# Mutating a minibinder against a bacterial DUF4065 protein

The starting design is a helical minibinder of 77 residues that lays its first helix across a bacterial DUF4065 domain-containing protein. All structures and effects described here come from a structure prediction model, and real binding may differ.

Target sequence: MMGILQVASYIYKRYMDDFGVRIDEMKLHKLLYFTQRECLIQKGEPMFEAHFEAWKYGPVMVQIRQYYKNDSFPELMDKEQVVQYEPVFDMVFKTYAPQKSWSLSTLTHGEYSWKHAREGYDELDSCEVEMKTEDIMVDANRVRERRAVLRQLNLYSA

Starting binder: QPIDISDLTDEEEYLAQFLREAVRERMEESGLSSESDEIAVVREILADMESGDSGISPDDIELLKQLFRQLVEKMQQ

Computed backbone of the complex, before any changes:
């Protein structure tokens, strides 16, 4: 399992390497969410201990906001961990990193984990309820099942 | 009506930061650095957000427009 700052620092650096621009904060938070979900899909367990809050525009990891604002993400890379998790990061960077930030925000509104945490709130209300990892596993299982069906039909390509 | 940044909720501050970052990113991608370029870029981004594709609420777009108006007024003083 990786530390939260290790994962955020990796995504932050890789985004600059791959796209040549600094990742915006909204996209960083969404890529963190999709990274955790993808790890649950591929490995059946979380990549990191997550504390996502179900904000209006999708999951936010409040803990990392100061590191982003201060441009102070540490270099905490463990090469063996990165190699172990690289298939997870590769899928996220292929599928989600190229998308616009508000498109990613809209995608997360379809997630059971986000909706469940927001029960009792209107769609545009402020909400700081923590999303549960067990609920993110529900989303991961839905995606895993969808991918399995598409592979059986020879329609899964990216 | 002036907006005091200290009165924004955490989510409103987060959205304002998103606009600031989006402006900086587009300025850097285009090699732009002047204040007139920045004003034009902010207008472009706000117009993009108002299209039916953005997923951003009308109330939040109006907040961003008000913050932008205040920024431009300060720059002209």
């Amino acid at each position: 399992m990786m530390g939260i700052l290790q994962v955020a620092s990796y995504i932050y650096k890789r985004y600059m390497d791959d796209f040549g621009v600094r990742i915006d904060e909204m996209k960083l938070h969404k890529l963190l969410y999709f990274t955790q979900r993808e790890c649950l899909i591929q490995k059946g367990e979380p990549m990191f201990e997550a504390h996502f809050e179900a904000w209006k525009y999708g999951p936010v990891m409040v803990q990392i906001r100061q590191y982003y604002k201060n441009d102070s993400f540490p270099e905490l890379m463990d090469k063996e961990q990165v190699v172990q998790y690289e298939p997870v990061f590769d899928m996220v960077f292929k599928t989600y990193a190229p998308q616009k930030s508000w498109s990613l925000s809209t995608l997360t509104h379809g997630e059971y984990s986000w909706k469940h945490a927001r029960e009792g709130y209107d769609e545009l209300d402020s909400c700081e309820v923590e999303m549960k990892t067990e609920d993110i596993m529900v989303d991961a299982n839905r995606v895993r099942e969808r991918r399995a069906v598409l592979r059986q039909l020879n329609l899964y390509s990216a | 009506q002036p907006i005091d940044i200290s009165d924004l909720t955490d989510e409103e501050e987060y959205l304002a930061q998103f606009l600031r970052e989006a402006v900086r990113e587009r300025m850097e991608e285009s090699g732009l650095s002047s204040e007139s370029d920045e004003i034009a870029v902010v207008r472009e981004i706000l117009a993009d957000m108002e299209s039916g594709d953005s997923g951003i609420s009308p109330d939040d777009i109006e907040l961003l427009k008000q913050l932008f108006r205040q920024l431009v007024e300060k720059m002209q003083q």

On binder helix 1, Tyr14 nestles among target Glu25, Met26, His29, Trp55, Val60 and Arg65 and hydrogen-bonds to target Lys30. Binder Phe18 lies a turn further on, while Glu13 and Glu21 form salt bridges with target Lys69 and Arg22, respectively. A second foothold comes from the binder's loop residue Ser57 and from Asp60 in helix 3, which both hold target Tyr57.

Each mutant is made from, and compared with, the best design so far, called the working design.

## p.Glu11Phe and p.Asp60Glu

Binder Glu11 rests against target Trp55 and hydrogen-bonds to target Ser126 and the Lys56 backbone. Binder Asp60 pairs with that lysine's charge and hydrogen-bonds to target Tyr57. With both mutated, computed binding goes down, and the binder is no longer placed with confidence. Phenylalanine cannot make glutamate's hydrogen bonds, a plausible cause, although the longer acid at 60 may also fit poorly.

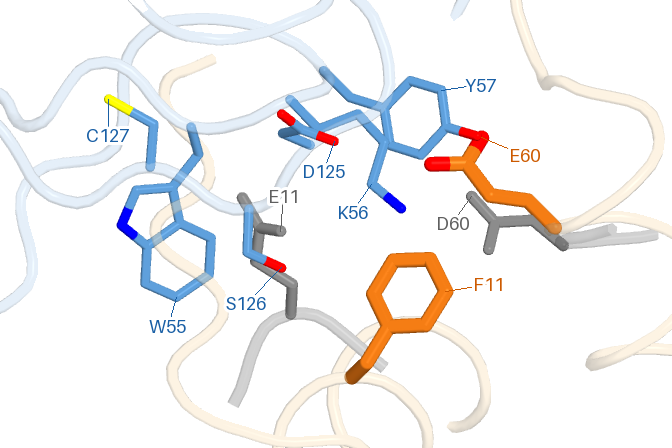
Binder p.Glu11Phe and p.Asp60Glu are overlaid on the earlier pose near target Trp55, Lys56, Tyr57 and Ser126, with old side chains gray, new ones orange and target residues blue. Each close-up shows one of several predicted models, with close polar atoms joined by dashes; some don't hold up in repeat predictions, and the text doesn't count them.

## p.Ile56Phe

Ile56, in the binder loop, only grazes target Tyr57. Phenylalanine here is expected to hurt, and the mutant is set aside. There is no reliable pose to inspect, but the loop may depend on isoleucine's branched shape.

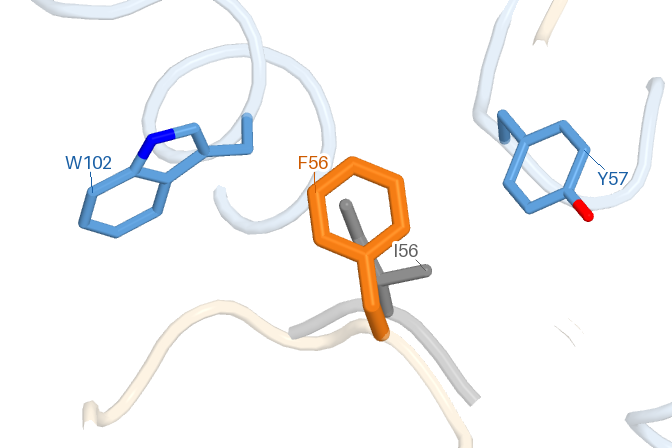
Binder p.Ile56Phe is shown with target Tyr57 and Trp102.

## p.Glu11Ala, p.Leu15Phe, p.Glu29Leu and p.Ser57Asp

Besides the hydrogen-bonding Glu11, this mutant replaces binder Leu15, which brushes target Tyr57; binder Glu29, which has no lasting partner; and binder Ser57, which hydrogen-bonds to target Tyr57 and touches Leu124. It comes out behind in the prediction, with its placement uncertain. Disturbed hydrogen bonding at 11 or 57 seems likely, though the effects cannot be separated.

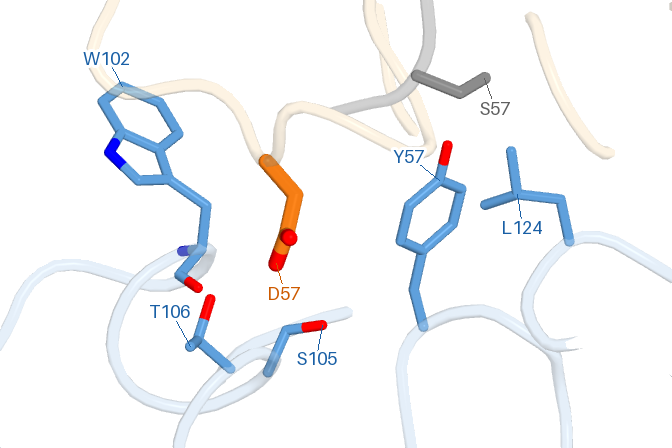
Binder p.Ser57Asp is overlaid on the earlier pose beside target Tyr57, Trp102 and Leu124.

## p.Arg20Lys, p.Ser36Glu, p.Glu38Arg and p.Gln66Ile

None of these binder residues, spread over the three helices, touches the target consistently. Computed binding stays about level. The replacements also keep clear of the target, which probably explains the tolerance. The starting sequence remains the working design.

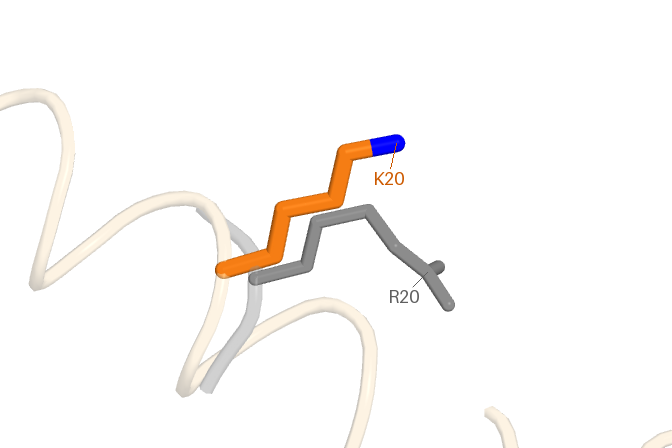
Binder p.Arg20Lys is shown with no target residue near enough to draw.

## p.Phe18Gln and p.Glu29Arg

Binder Phe18 lies against target Asp24, Met26, Ser101 and Trp102, whereas binder Glu29 is outside the interface. This pair comes out ahead in the prediction, and both mutations enter the working design. Gln18 still leans on target Asp24 and Met26 and adds hydrogen bonds to Asp24 and the Met26 backbone, while Arg29 finds no steady partner. The likely gain, though not isolated, is that the amide satisfies polar groups that a phenyl ring can only cover.

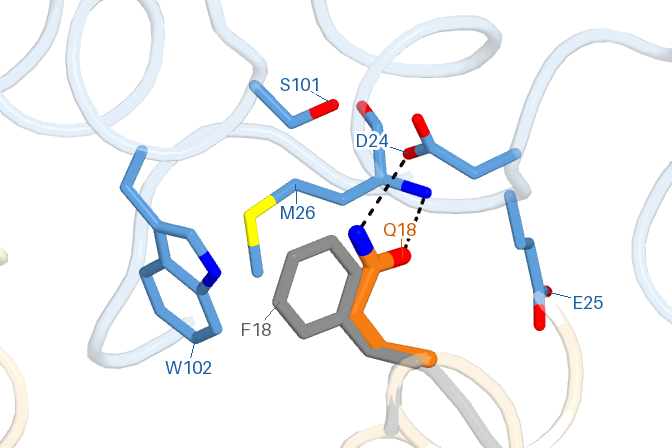
Binder p.Phe18Gln is shown among target Asp24, Met26, Ser101 and Trp102.

## p.Tyr14Gly, p.Gln17Ala, p.Ile56Pro and p.Asp60Gly

In the working design, Tyr14 fills its pocket, Gln17 touches target Tyr68, Ile56 now rests on target Trp102, and Asp60 holds target Lys56 and Tyr57. Replacing all four sends computed binding sharply down and leaves no dependable pose. Emptying the tyrosine pocket is the obvious suspect, but glycines can also loosen helices, and proline restricts a loop.

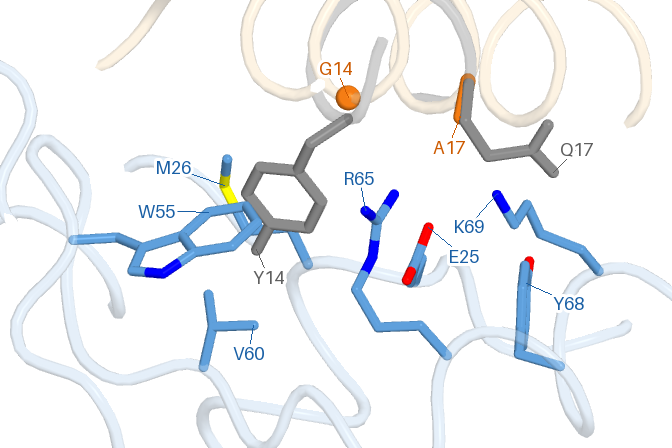
Binder p.Tyr14Gly and p.Gln17Ala are overlaid on the earlier pose near target Met26, Trp55, Arg65 and Tyr68.

## p.Leu15Met, p.Arg24Phe, p.Arg29Asn and p.Ile56Leu

Binder Leu15 and Ile56 share target Trp102, and Leu15 also meets target Tyr57. Binder Arg24 sits near the like-charged target Arg22, while binder Arg29 is free. The combination is expected to hurt badly, and the model cannot settle on a complex. Any relief of repulsion appears to be outweighed, perhaps because packing around the tryptophan is sensitive to shape.

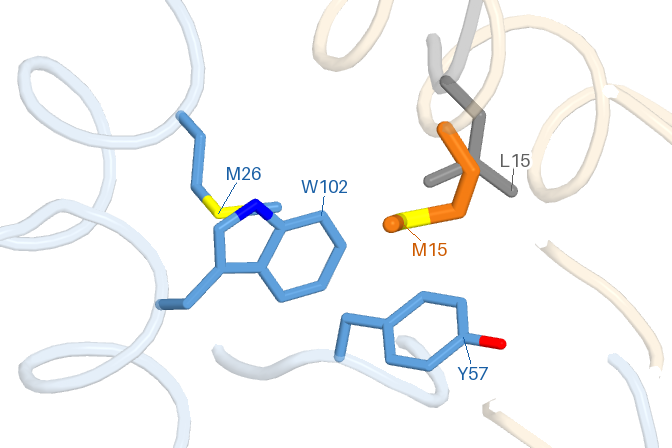
Binder p.Leu15Met is shown with target Met26, Tyr57 and Trp102.

## p.Glu11Asn, p.Gln18Ser, p.Ser57Leu and p.Asp60Met

All four binder residues make hydrogen bonds: Glu11 to target Lys56 and Ser126, Gln18 to target Asp24 and Met26, and Ser57 and Asp60 to target Tyr57. The mutant falls far behind in the prediction and has no trustworthy placement. Presumably the shorter side chains at 11 and 18 struggle to reach their partners, while the hydrophobic ones at 57 and 60 cannot replace polar bonds.

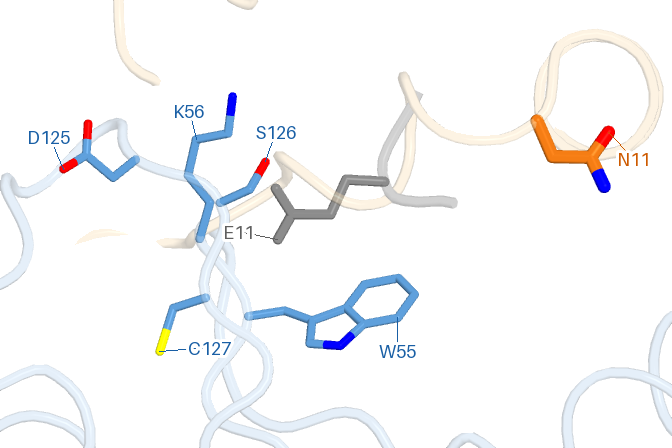
Binder p.Glu11Asn is overlaid on the earlier pose beside target Trp55, Lys56 and Ser126.

## p.Glu21Asn and p.Arg29Trp

Binder Glu21 forms a salt bridge with target Arg22, touches target Asp24 and hydrogen-bonds to target Tyr68; binder Arg29 has no regular contact. Computed binding drops steeply, and the docking becomes uncertain. Losing the carboxylate at 21 could be responsible, but so could a bulky tryptophan at 29.

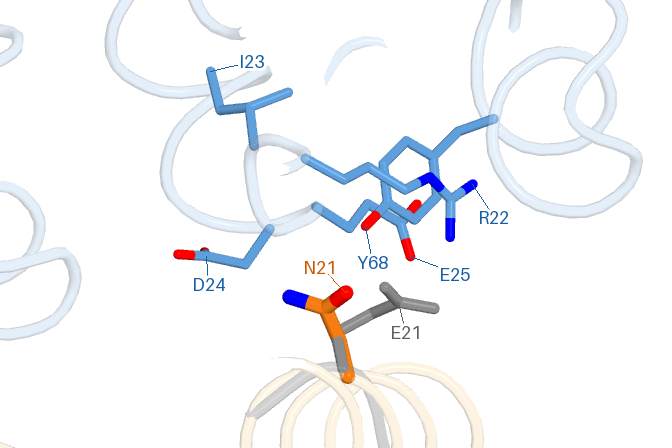
Binder p.Glu21Asn is overlaid on the earlier pose near target Arg22, Asp24 and Tyr68.

## p.Glu13Asp and p.Leu15Ile

Binder Glu13 now pairs with both target Arg65 and Lys69, and binder Leu15 lies on target Tyr57 and Trp102. The prediction is essentially a tie, so the working design stays. Asp13 and Ile15 keep the same partners, suggesting that preserving charge and hydrophobicity suffices for these swaps, even though contacts with target Val21, Asp24 and Tyr68 slip elsewhere along the helix.

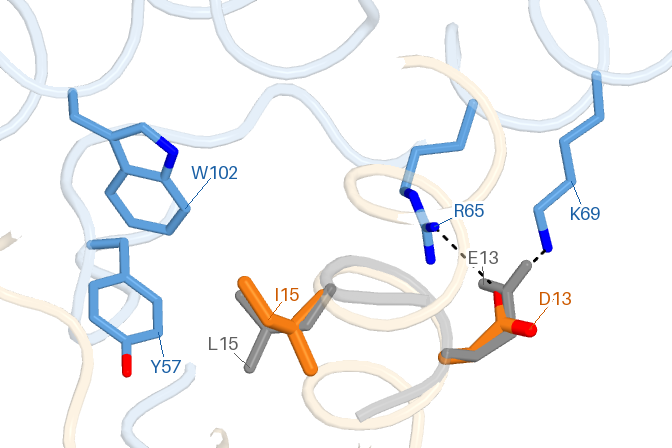
Binder p.Glu13Asp and p.Leu15Ile are shown with target Tyr57, Arg65, Lys69 and Trp102.

## p.Asp10Lys

Binder Asp10 sits near another acid, target Glu128, and this mutation reverses its charge. It is expected to hurt a great deal, and no convincing pose emerges. The contacts do not explain this, since lysine should ease that repulsion. One possibility is that the nearby target Arg65 disfavors a positive neighbor.

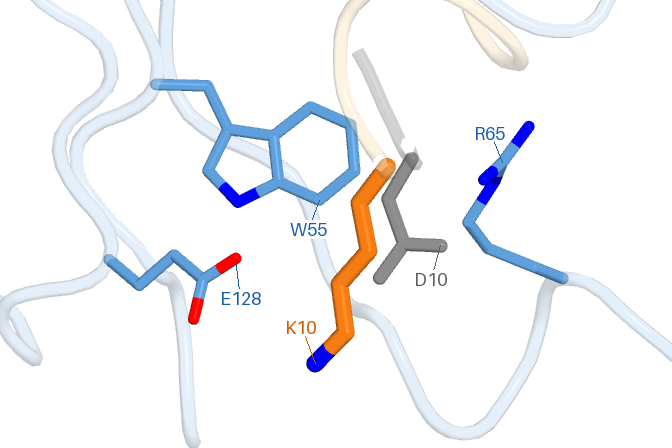
Binder p.Asp10Lys is shown with target Trp55, Arg65 and Glu128.

## p.Glu21Asp

Binder Glu21, in contact with target Arg22, Asp24 and Tyr68, is shortened by one methylene. Computed binding goes up markedly, and Asp21 joins the working design. It keeps the hydrogen bond to target Tyr68 and gains one to the backbone of target Glu25, giving up the salt bridge. Elsewhere, binder Gln17 gains packing against target Glu25, and binder Ser57 loses its side-chain bond to target Tyr57.

As a lone mutation, this one earns the credit. The shorter acid probably suits the target backbone better, and the loss of the salt bridge alone is unlikely to explain the earlier asparagine mutant.

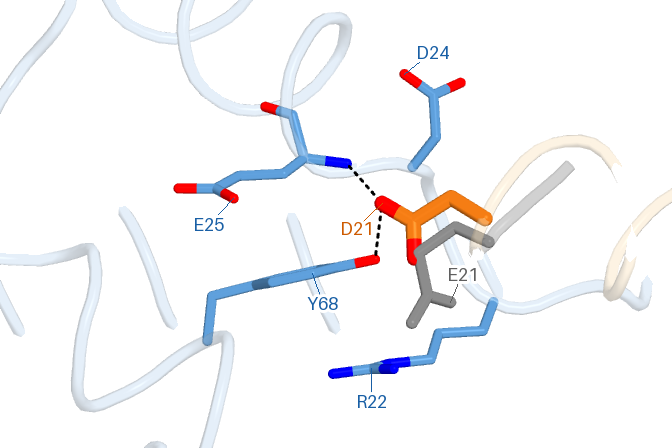
Binder p.Glu21Asp is shown with target Arg22, Asp24, Glu25 and Tyr68.

## p.Ala22Leu and p.Gly55Ala

Binder Ala22 makes no sustained contact, and Gly55 in the binder loop just skims target Tyr57. Enlarging the two is expected to help, and both mutations are kept. Leu22 lightly touches target Asp24, Ser101 and Trp102, and Ala55 brushes target Tyr57 and Thr106. Binder Gln18 gains a hydrogen bond to target Ser101 while losing a contact with Trp102. Better filling of the interface rim may be the reason, or perhaps a stiffer loop.

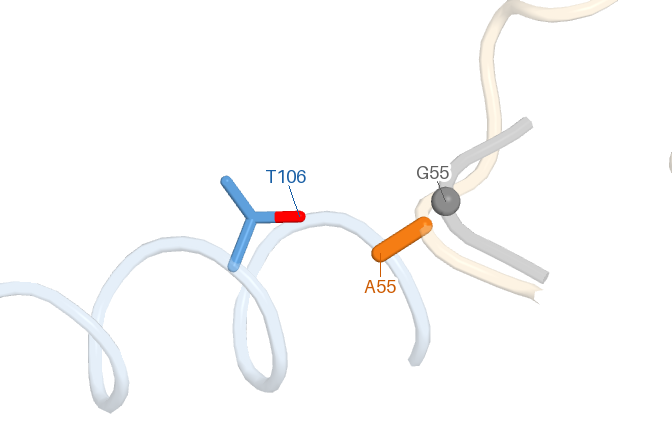
Binder p.Gly55Ala is shown beside target Thr106.

## p.Glu13Ala, p.Tyr14Glu, p.Gln18Lys and p.Ser57Tyr

Binder Glu13 bridges target Arg65 and Lys69, and binder Tyr14 occupies the central pocket. The binder's Gln18 bonds to target Asp24, Met26 and Ser101, and its Ser57 meets target Tyr57 and Leu124. This mutant trails far behind in the prediction, without a credible pose. A charge in the largely hydrophobic tyrosine pocket is probably costly, though any of the four could contribute.

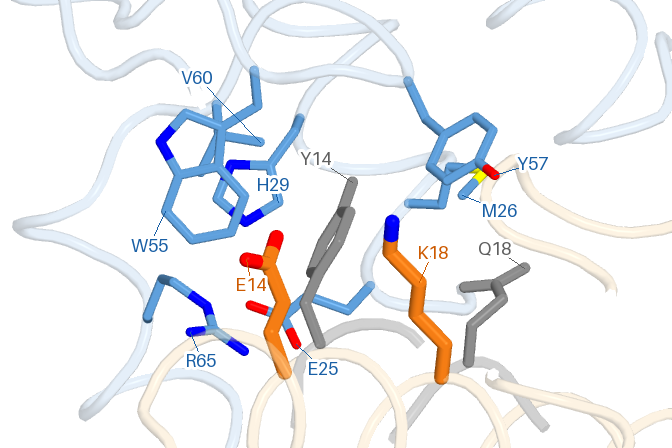
Binder p.Tyr14Glu and p.Gln18Lys are overlaid on the earlier pose among target Glu25, Met26, His29 and Trp55.

## p.Glu13Ile, p.Asp21Glu, p.Glu28Ile and p.Ile56Leu

On the binder, Glu13 carries its salt bridges, Asp21 bonds to target Glu25 and Tyr68, Glu28 grazes target Val21 and Arg22, and Ile56 leans on target Trp102. Computed binding plunges, and the binder's position is left unresolved. Undoing the favorable shortening at 21 probably costs something, and the lost charge at 13 and altered branching at 56 may add to it.

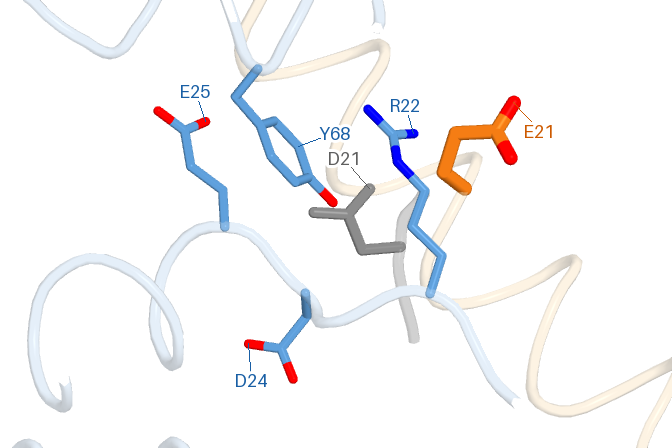
Binder p.Asp21Glu is overlaid on the earlier pose near target Arg22, Asp24, Glu25 and Tyr68.

## p.Pro2Tyr, p.Ser6Ala, p.Glu13Asp and p.Gln18Glu

Binder Pro2 and Ser6 have no stable target contacts. Binder Glu13 pairs with target Arg65 and Lys69, and binder Gln18 bonds to target Asp24, Met26 and Ser101. The prediction puts this mutant ahead, and all four mutations are adopted.

Tyr2 and Ala6 stay off the interface, and Asp13 keeps the salt bridges. Glu18 retains the bonds to target Ser101 and the Met26 backbone but now faces Asp24 as a like charge. A carboxylate may accept those bonds well enough to offset the repulsion, although the contacts give no clear explanation and no single mutation can be credited.

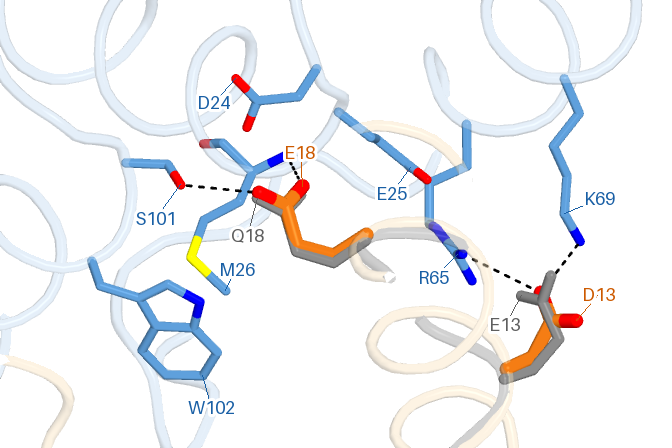
Binder p.Gln18Glu and p.Glu13Asp are shown with target Asp24, Met26, Arg65, Lys69 and Ser101.

## The resulting design and what the target favors

That last mutant is the best overall, far ahead of the start in computed binding and with a confidently predicted interface. It carries p.Pro2Tyr, p.Ser6Ala, p.Glu13Asp, p.Phe18Glu, p.Glu21Asp, p.Ala22Leu, p.Glu29Arg and p.Gly55Ala.

Final binder: QYIDIADLTDEEDYLAQELRDLVRERMERSGLSSESDEIAVVREILADMESGDSAISPDDIELLKQLFRQLVEKMQQ

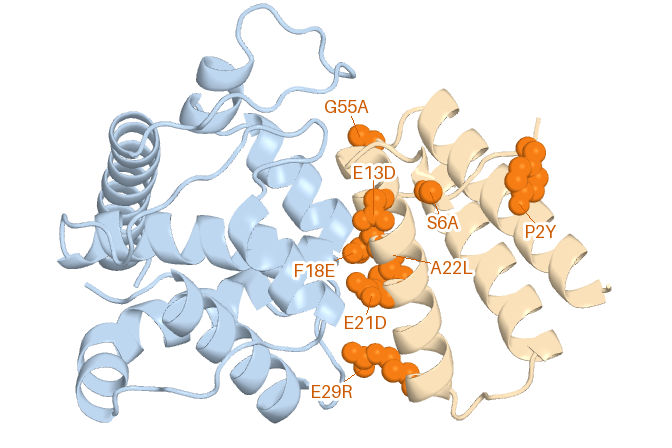
The final complex is shown with the target pale blue, the binder pale orange and side chains that differ from the start as orange spheres.

The predictions favor a binder helix with an aromatic anchor, Tyr14, between target Met26 and Trp55, flanked by well-placed polar groups. The clearest preference is for aspartate at binder position 21, reaching target Tyr68 and the Glu25 backbone. Combined mutations point to glutamine or glutamate at 18 for the target's Met26 backbone and Ser101, either acid at 13 for its Arg65 and Lys69, and somewhat more bulk at 22 and 55.

The favored designs also keep binder Glu11, Ser57 and Asp60 bonded to the target loop around Lys56 and Tyr57, with leucine or isoleucine at 15 and isoleucine at 56 against target Trp102. The predictions argue directly against lysine at binder position 10 and phenylalanine at 56. Less directly, they warn against removing the tyrosine anchor or exchanging the interface acids for uncharged side chains.